The target is tubulin-specific chaperone A from Lepeophtheirus salmonis.

Target sequence: MDQKIKKLKIQTGVVKRLGKEKLSYRKEADMQKAKVEKMKADGRDECEVKKMNECMQESLMMIPDCHRRLENAIPELKAILNEFNSEEYNGNGDVLAAKKALEDSEEHLKAQ

Starting nanobody, numbered sequentially rather than by an antibody scheme: QVQLVESGGGLVQAGGSLRLSCAASGRTSGIALMGWFRQAPGKERDIVAAIMWNSDTTYYADSVKGRFTISRDNAKNTVYLQMNSLKPEDTAVYYCNAVWYDDEAGGWYDSWGQGTQVTVSS

All structures and outcomes here are computed predictions, and none has been confirmed by experiment.

What happens with tyrosine in place of the binder's Leu33, a CDR1 residue that rests against the target's Leu60 and Met61? The design is predicted to bind worse than the starting one. Tyrosine keeps Met61 and reaches the target's Pro64 but leaves Leu60, while the binder's Ala50 loses its own contact with Met61. The larger ring probably fits this hydrophobic patch less well.

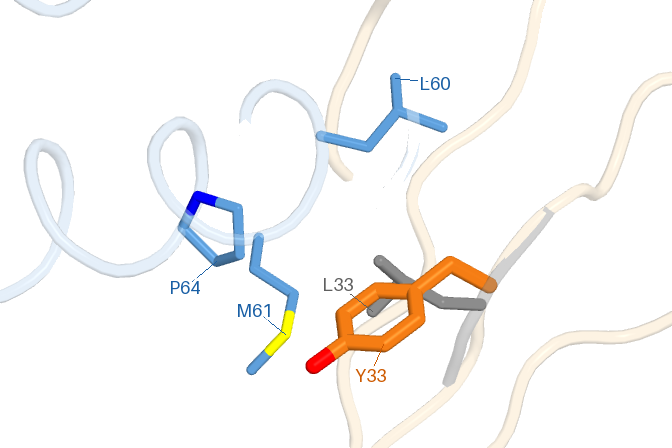
Tyrosine (orange) in place of Leu33 (gray), with the target's Leu60, Met61 and Pro64 in blue. Dashes in these pictures mark polar contacts in a single prediction; the discussion ignores those that don't recur across predictions.

How does glutamate fare in place of the same Leu33, beside the target's Leu60 and Met61? This design is expected to be a far weaker binder than the start. No reliable bound arrangement emerges, but a likely reason is the cost of burying a charge against two nonpolar side chains.

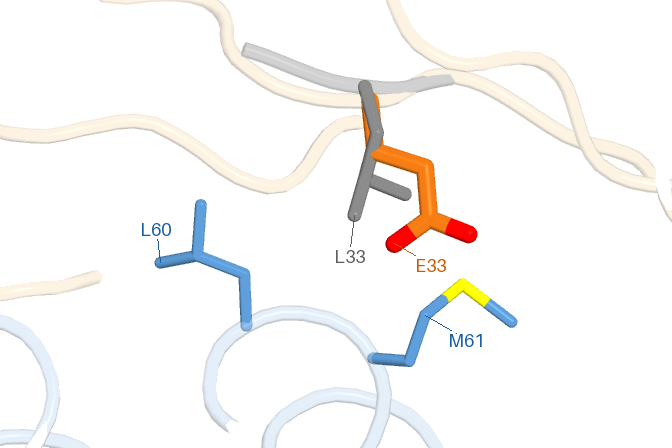
Glutamate in place of Leu33, laid onto the earlier pose beside the target's Leu60 and Met61.

In CDR3, the binder's Val99 touches the target's Leu60 and Pro64. What does methionine do in its place? The swap is predicted to be very harmful, so the start remains the best design so far. The complex is too uncertain to read contacts from. Both residues are hydrophobic, which suggests a problem of shape: a long chain may not fit where compact valine does.

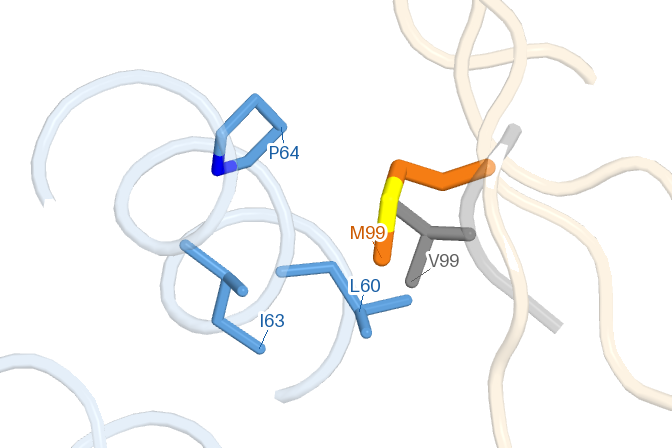
Methionine in place of Val99, with the target's Leu60, Ile63 and Pro64.

What about threonine in place of Tyr109, a CDR3 residue lying against the target's Arg26? The design is predicted to bind far worse than the start. It cannot be placed on the target with confidence, so contacts do not explain the result. One possibility is that threonine, which branches close to the backbone, disturbs the loop's shape.

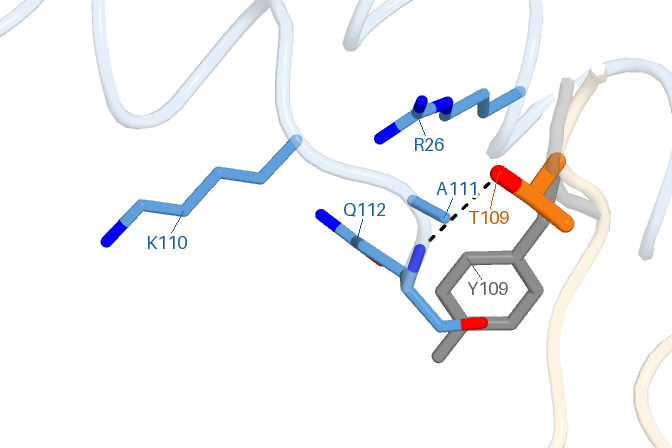
Threonine in place of Tyr109, with the target's Arg26, Lys110, Ala111 and Gln112.

Asn97, at the base of the binder's CDR3, touches the target's Pro64. What follows from threonine in its place? The result is expected to be a stronger binder and becomes the best design so far, carrying Thr97 forward. Threonine still touches Pro64. Elsewhere, the binder's Leu33, Phe37 and Met52 gain contacts with the target's Gln57, Asp65 and Leu60, respectively, while its Glu44 leaves the target's Asn72. The less polar side chain may let the surrounding surface settle more closely.

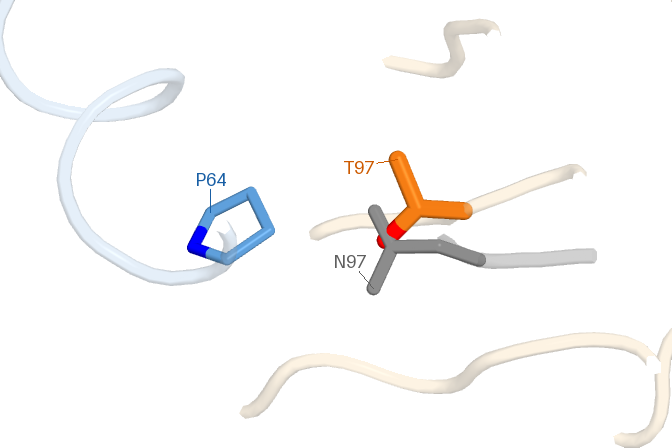
Threonine in place of Asn97, with the target's Pro64.

The binder's Thr57, in CDR2, touches the target's Glu54 and Gln57 and makes a backbone hydrogen bond to the latter. How does arginine do in its place? Predicted binding is about the same as for the best design so far, and threonine stays. Arginine touches Glu54 and hydrogen-bonds to Gln57, but forms no salt bridge. The binder's Glu44 and Arg45 lose their bonds to the target's Arg68, perhaps offsetting any local gain.

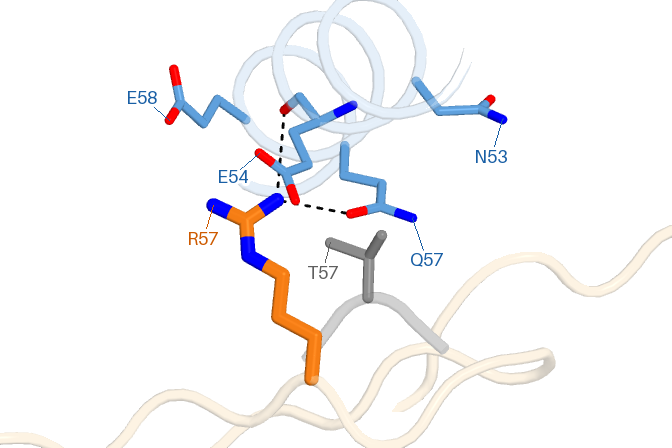
Arginine in place of Thr57, with the target's Asn53, Glu54, Gln57 and Glu58.

And arginine in place of the neighboring Thr58, which only grazes the target's Gln57? The swap is predicted to be harmless but brings no gain, and it is not kept. Arginine finds no steady partner, although the binder's Trp112 picks up the target's Arg68. This position probably lies too near the edge for the charge to matter.

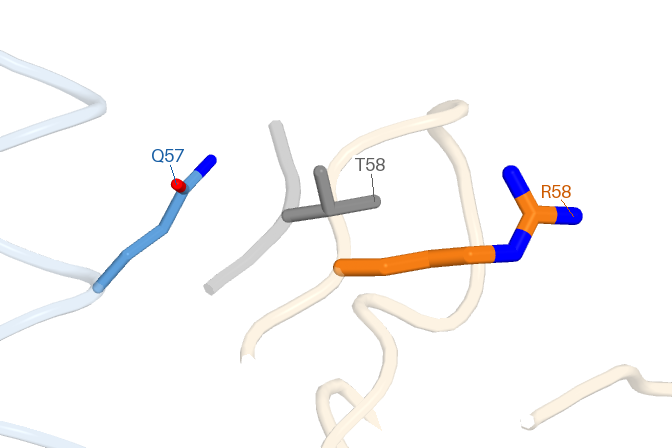
Arginine in place of Thr58, with the target's Gln57.

What comes of serine in place of Trp100, a CDR3 residue that just brushes the target's Gln112? The design is predicted to bind about as well as the best design so far, which stays unchanged. Serine makes no lasting contact with the target. Despite its size, the tryptophan apparently contributes little to the interface.

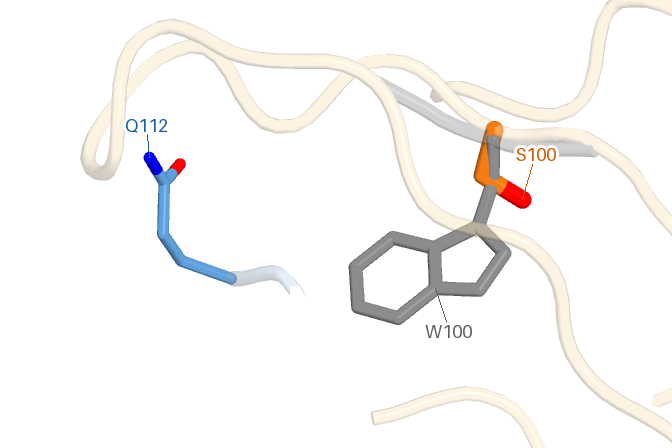
Serine in place of Trp100, with the target's Gln112.

Suppose the binder takes valine in place of Ala32, phenylalanine in place of Leu33 and arginine in place of Trp108. In CDR1, Ala32 skims the target's Leu60, while Leu33 touches its Gln57, Leu60 and Met61. In CDR3, Trp108 lies against the target's Arg26, Ala29, Lys33, Met56, Leu60 and Ile63, hydrogen-bonding to Asp30 and, through its backbone, to Arg26. What is the combined effect? The design is expected to be a much weaker binder, and all three swaps are dropped. It has no dependable pose. Trading a broad ring for a charge is a plausible cause, but the swaps cannot be separated.

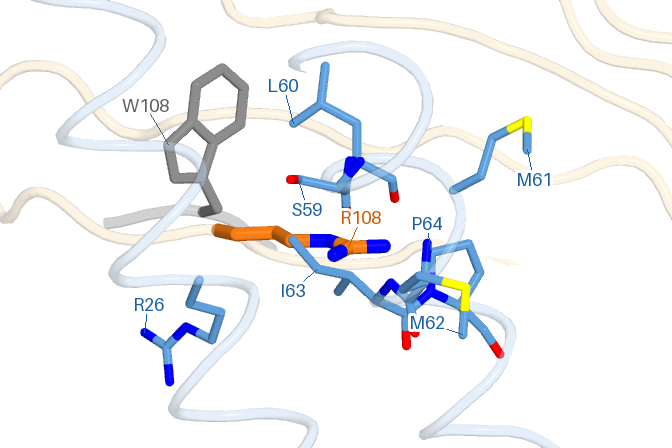
Arginine in place of Trp108, laid onto the earlier pose near the target's Arg26, Leu60 and Ile63.

How does serine do in place of the binder's Leu33, which contacts the target's Gln57, Leu60 and Met61? It is predicted to be harmful, and leucine stays. Serine hydrogen-bonds to Gln57 and still touches Leu60, but Met61 is lost, as is the backbone bond from the binder's Thr57 to Gln57. Taken with tyrosine and glutamate, this suggests that the site prefers a medium-sized nonpolar side chain.

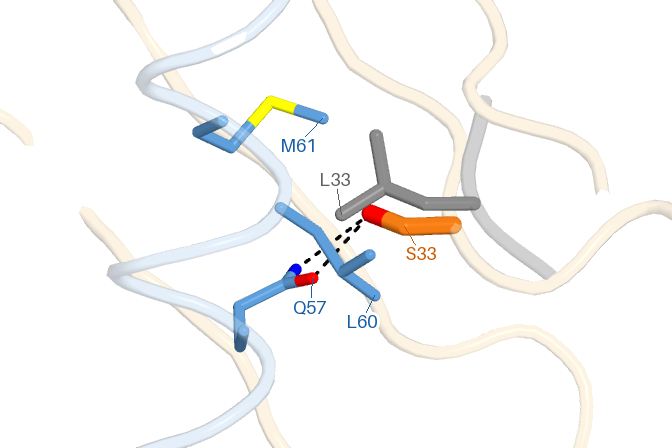
Serine in place of Leu33, with the target's Gln57, Leu60 and Met61.

Asp110 in CDR3 forms a salt bridge with the target's Lys22, hydrogen-bonds to its His67, and touches Ile63, Pro64 and His67. What happens with leucine in its place? The design is predicted to bind far worse than the best design so far. Leucine keeps Pro64 and His67 and adds contact and a backbone hydrogen bond with the target's Gln112. However, both of aspartate's polar bonds and the Ile63 contact disappear, along with some CDR1 and CDR2 contacts. Leucine's packing seems too little to repay those losses.

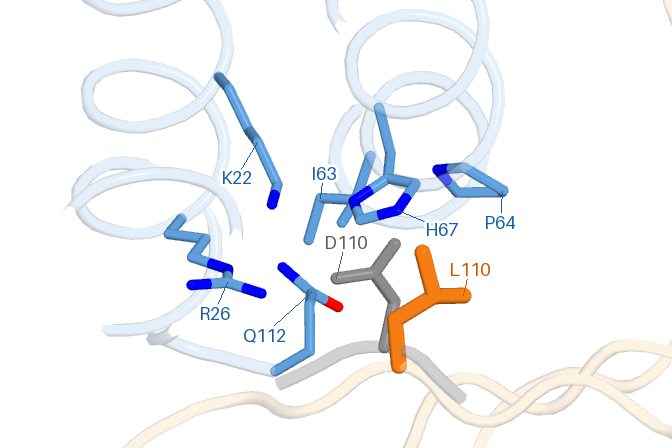
Leucine in place of Asp110, with the target's Lys22, Ile63, Pro64, His67 and Gln112.

What about tyrosine in place of the binder's Trp108, whose ring spans the target from Arg26 and Lys33 across to Leu60 and Ile63 and hydrogen-bonds to Asp30? The swap is predicted to be helpful, and Tyr108 joins Thr97 in the best design so far. Tyrosine keeps the backbone bond to Arg26 and lies against the target's Ala29, Asp30, Lys33, Met56 and Leu60, giving up Ile63 and the Asp30 hydrogen bond. Next door, the binder's Tyr109 gains contact and a hydrogen bond with Arg26. The smaller ring may let the loop sit more comfortably.

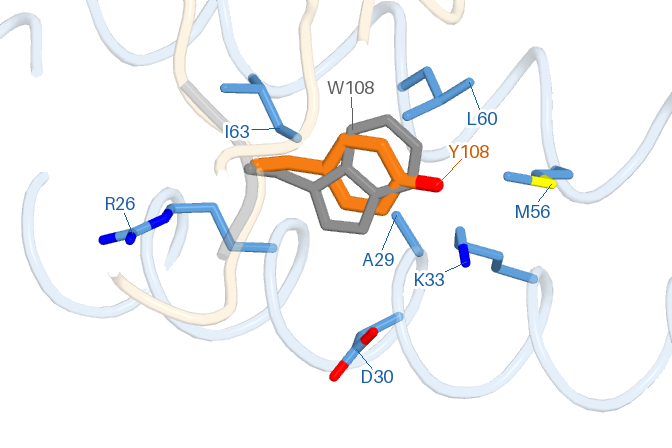
Tyrosine in place of Trp108, with the target's Arg26, Ala29, Asp30, Lys33, Met56 and Leu60.

With the binder's Tyr109 now bonded to the target's Arg26 and touching its Gln112, what does asparagine do in its place? The swap is predicted to be harmless, though it is not adopted. Asparagine leaves Arg26 and touches the target's Ala111 and Gln112, while the binder's Tyr101 loses the target's Lys33. The ring thus seems dispensable here, so threonine's earlier result may reflect its shape or the different surrounding sequence.

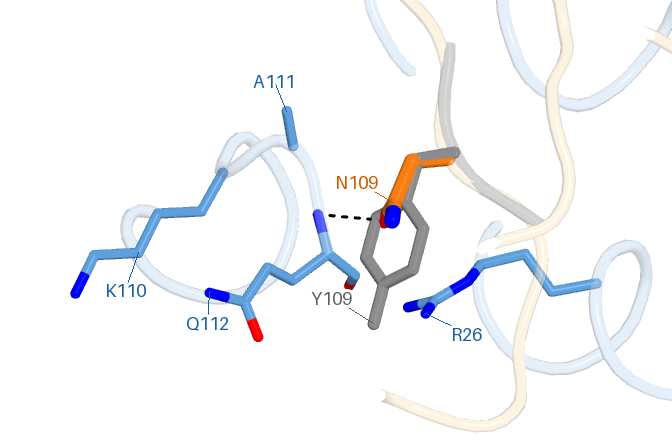
Asparagine in place of Tyr109, with the target's Arg26, Ala111 and Gln112.

Consider a binder with leucine in place of Thr57, methionine in place of Gly106 and lysine in place of Tyr108. Thr57 meets the target's Glu54 and Gln57, Gly106 in CDR3 grazes its Asp30, and Tyr108 covers the patch around its Ala29 and Leu60. How does this compare with the best design so far? It is predicted to bind far worse and is set aside. No trustworthy pose is found. Lysine would put a positive charge near the target's Arg26 and Lys33, and glycine may be needed for flexibility, but neither explanation is tested alone.

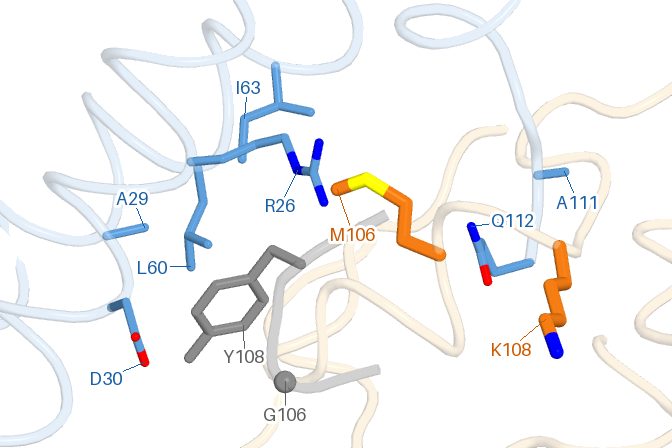
Lysine in place of Tyr108 and methionine in place of Gly106, laid onto the earlier pose near the target's Arg26, Asp30 and Leu60.

What if the binder has isoleucine in place of Thr58, phenylalanine in place of Tyr108 and phenylalanine in place of Asp110? Thr58 hardly reaches the target's Gln57, Tyr108 covers the patch around its Ala29 and Leu60, and Asp110 bonds to its Lys22 and His67. This design is expected to be a stronger binder, and all three swaps enter the best design so far.

Ile58 remains marginal, and Phe108 keeps tyrosine's contacts without the hydroxyl. Phe110 gives up aspartate's polar bonds but lies against the target's Ile63, Pro64, His67 and Gln112, with a backbone-to-backbone hydrogen bond to Gln112. The binder's framework residues Glu44 and Asp46 gain salt bridges to the target's Arg69, and its Ala50 gains a backbone bond to Gln57, while its Phe37 and Thr97 leave Pro64. Unlike leucine at 110, phenylalanine retains Ile63 and may cover enough surface to replace the salt bridge, though no single swap can be credited.

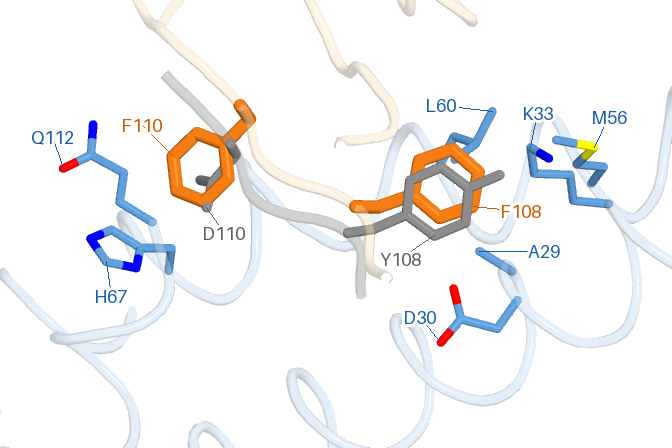
Phenylalanines in place of Tyr108 and Asp110, with the target's Ala29, Lys33, Met56, Leu60, His67 and Gln112.

How does CDR3 respond to aspartate in place of Tyr101, leucine in place of Phe108 and tryptophan in place of Tyr109? Tyr101 touches the target's Lys33, Phe108 its Ala29, Asp30, Lys33, Met56 and Leu60, and Tyr109 its Gln112. Together the swaps are predicted to be very harmful, and none is kept. Asp101 forms a salt bridge with Lys33, but Leu108 reaches only the target's Arg26 and Leu60, Trp109 scarcely meets Gln112, and the framework bridges to Arg69 vanish. Lost coverage at 108 may be part of the cause.

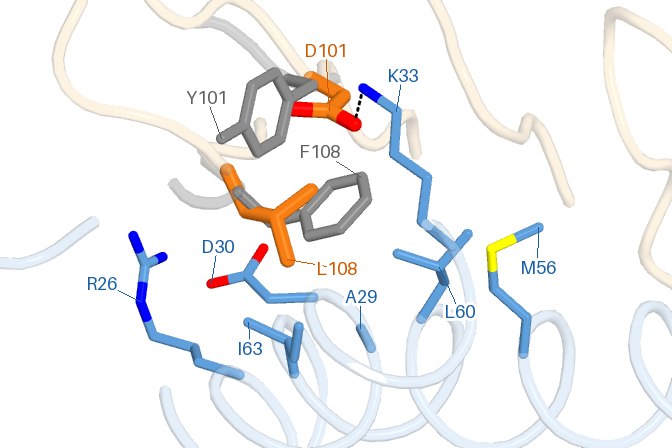
Leucine in place of Phe108 and aspartate in place of Tyr101, with the target's Arg26, Lys33 and Leu60.

What results from serine in place of Ala50, histidine in place of Thr57 and leucine in place of Tyr101? In CDR2, Ala50 touches the target's Met61 and Thr57 its Asn53, Glu54 and Gln57, and both backbones bond to Gln57. In CDR3, Tyr101 touches the target's Lys33. The design is expected to be a far weaker binder than the best design so far. Ser50 adds a hydrogen bond to Gln57, His57 adds one to the backbone of the target's Lys50, and Leu101 keeps Lys33. The binder's Asp46 and Met52 lose the target's Arg69 and Met56, respectively. These contacts do not readily explain so large a drop.

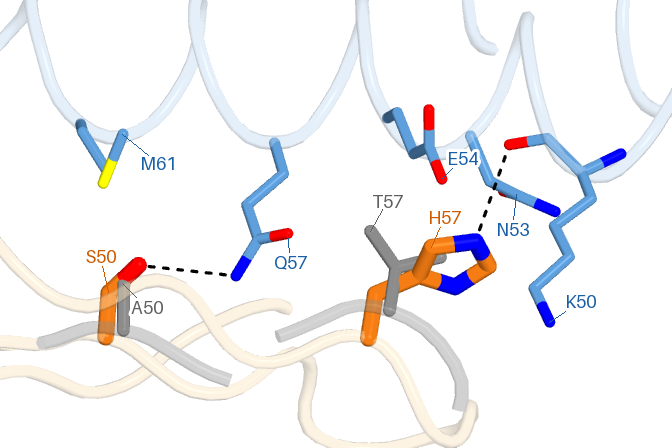
Histidine in place of Thr57 and serine in place of Ala50, with the target's Lys50, Asn53, Glu54, Gln57 and Met61.

The best design overall carries Ile58, Thr97, Phe108 and Phe110. It is predicted to bind far better than the start, with a confidently modelled interface.

Final sequence: QVQLVESGGGLVQAGGSLRLSCAASGRTSGIALMGWFRQAPGKERDIVAAIMWNSDTIYYADSVKGRFTISRDNAKNTVYLQMNSLKPEDTAVYYCTAVWYDDEAGGFYFSWGQGTQVTVSS

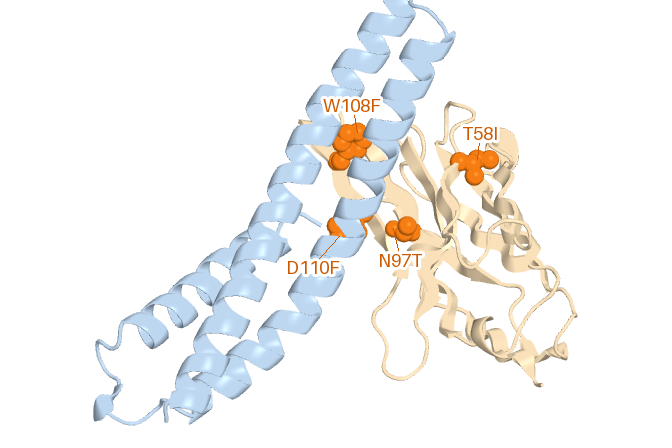
The final complex, with the target pale blue, the binder pale orange and the changed side chains as orange spheres.

The predictions favor a binder that covers the target's nonpolar helical surface at Met56, Leu60, Met61, Ile63 and Pro64 with well-fitted side chains: leucine at binder position 33, compact valine at 99, and threonine nearby at 97. They favor a single aromatic ring at 108. At 110, either aspartate with its polar bonds or phenylalanine, tested only alongside other swaps, is compatible with the interface. Around this core, the backbones of the binder's Ala50 and Thr57 hold the target's Gln57, and its acidic Glu44 and Asp46 pair with the target's Arg69. Binder positions 58 and 100 appear tolerant.

The predictions disfavor charged, small polar or bulky replacements at 33, methionine at 99, threonine at 109 and leucine at 110. Every design without an aromatic residue at 108 is predicted to bind far worse, although each also carries other swaps. An added hydrogen bond or salt bridge is no assurance of better predicted binding, especially when it comes at the expense of hydrophobic contact.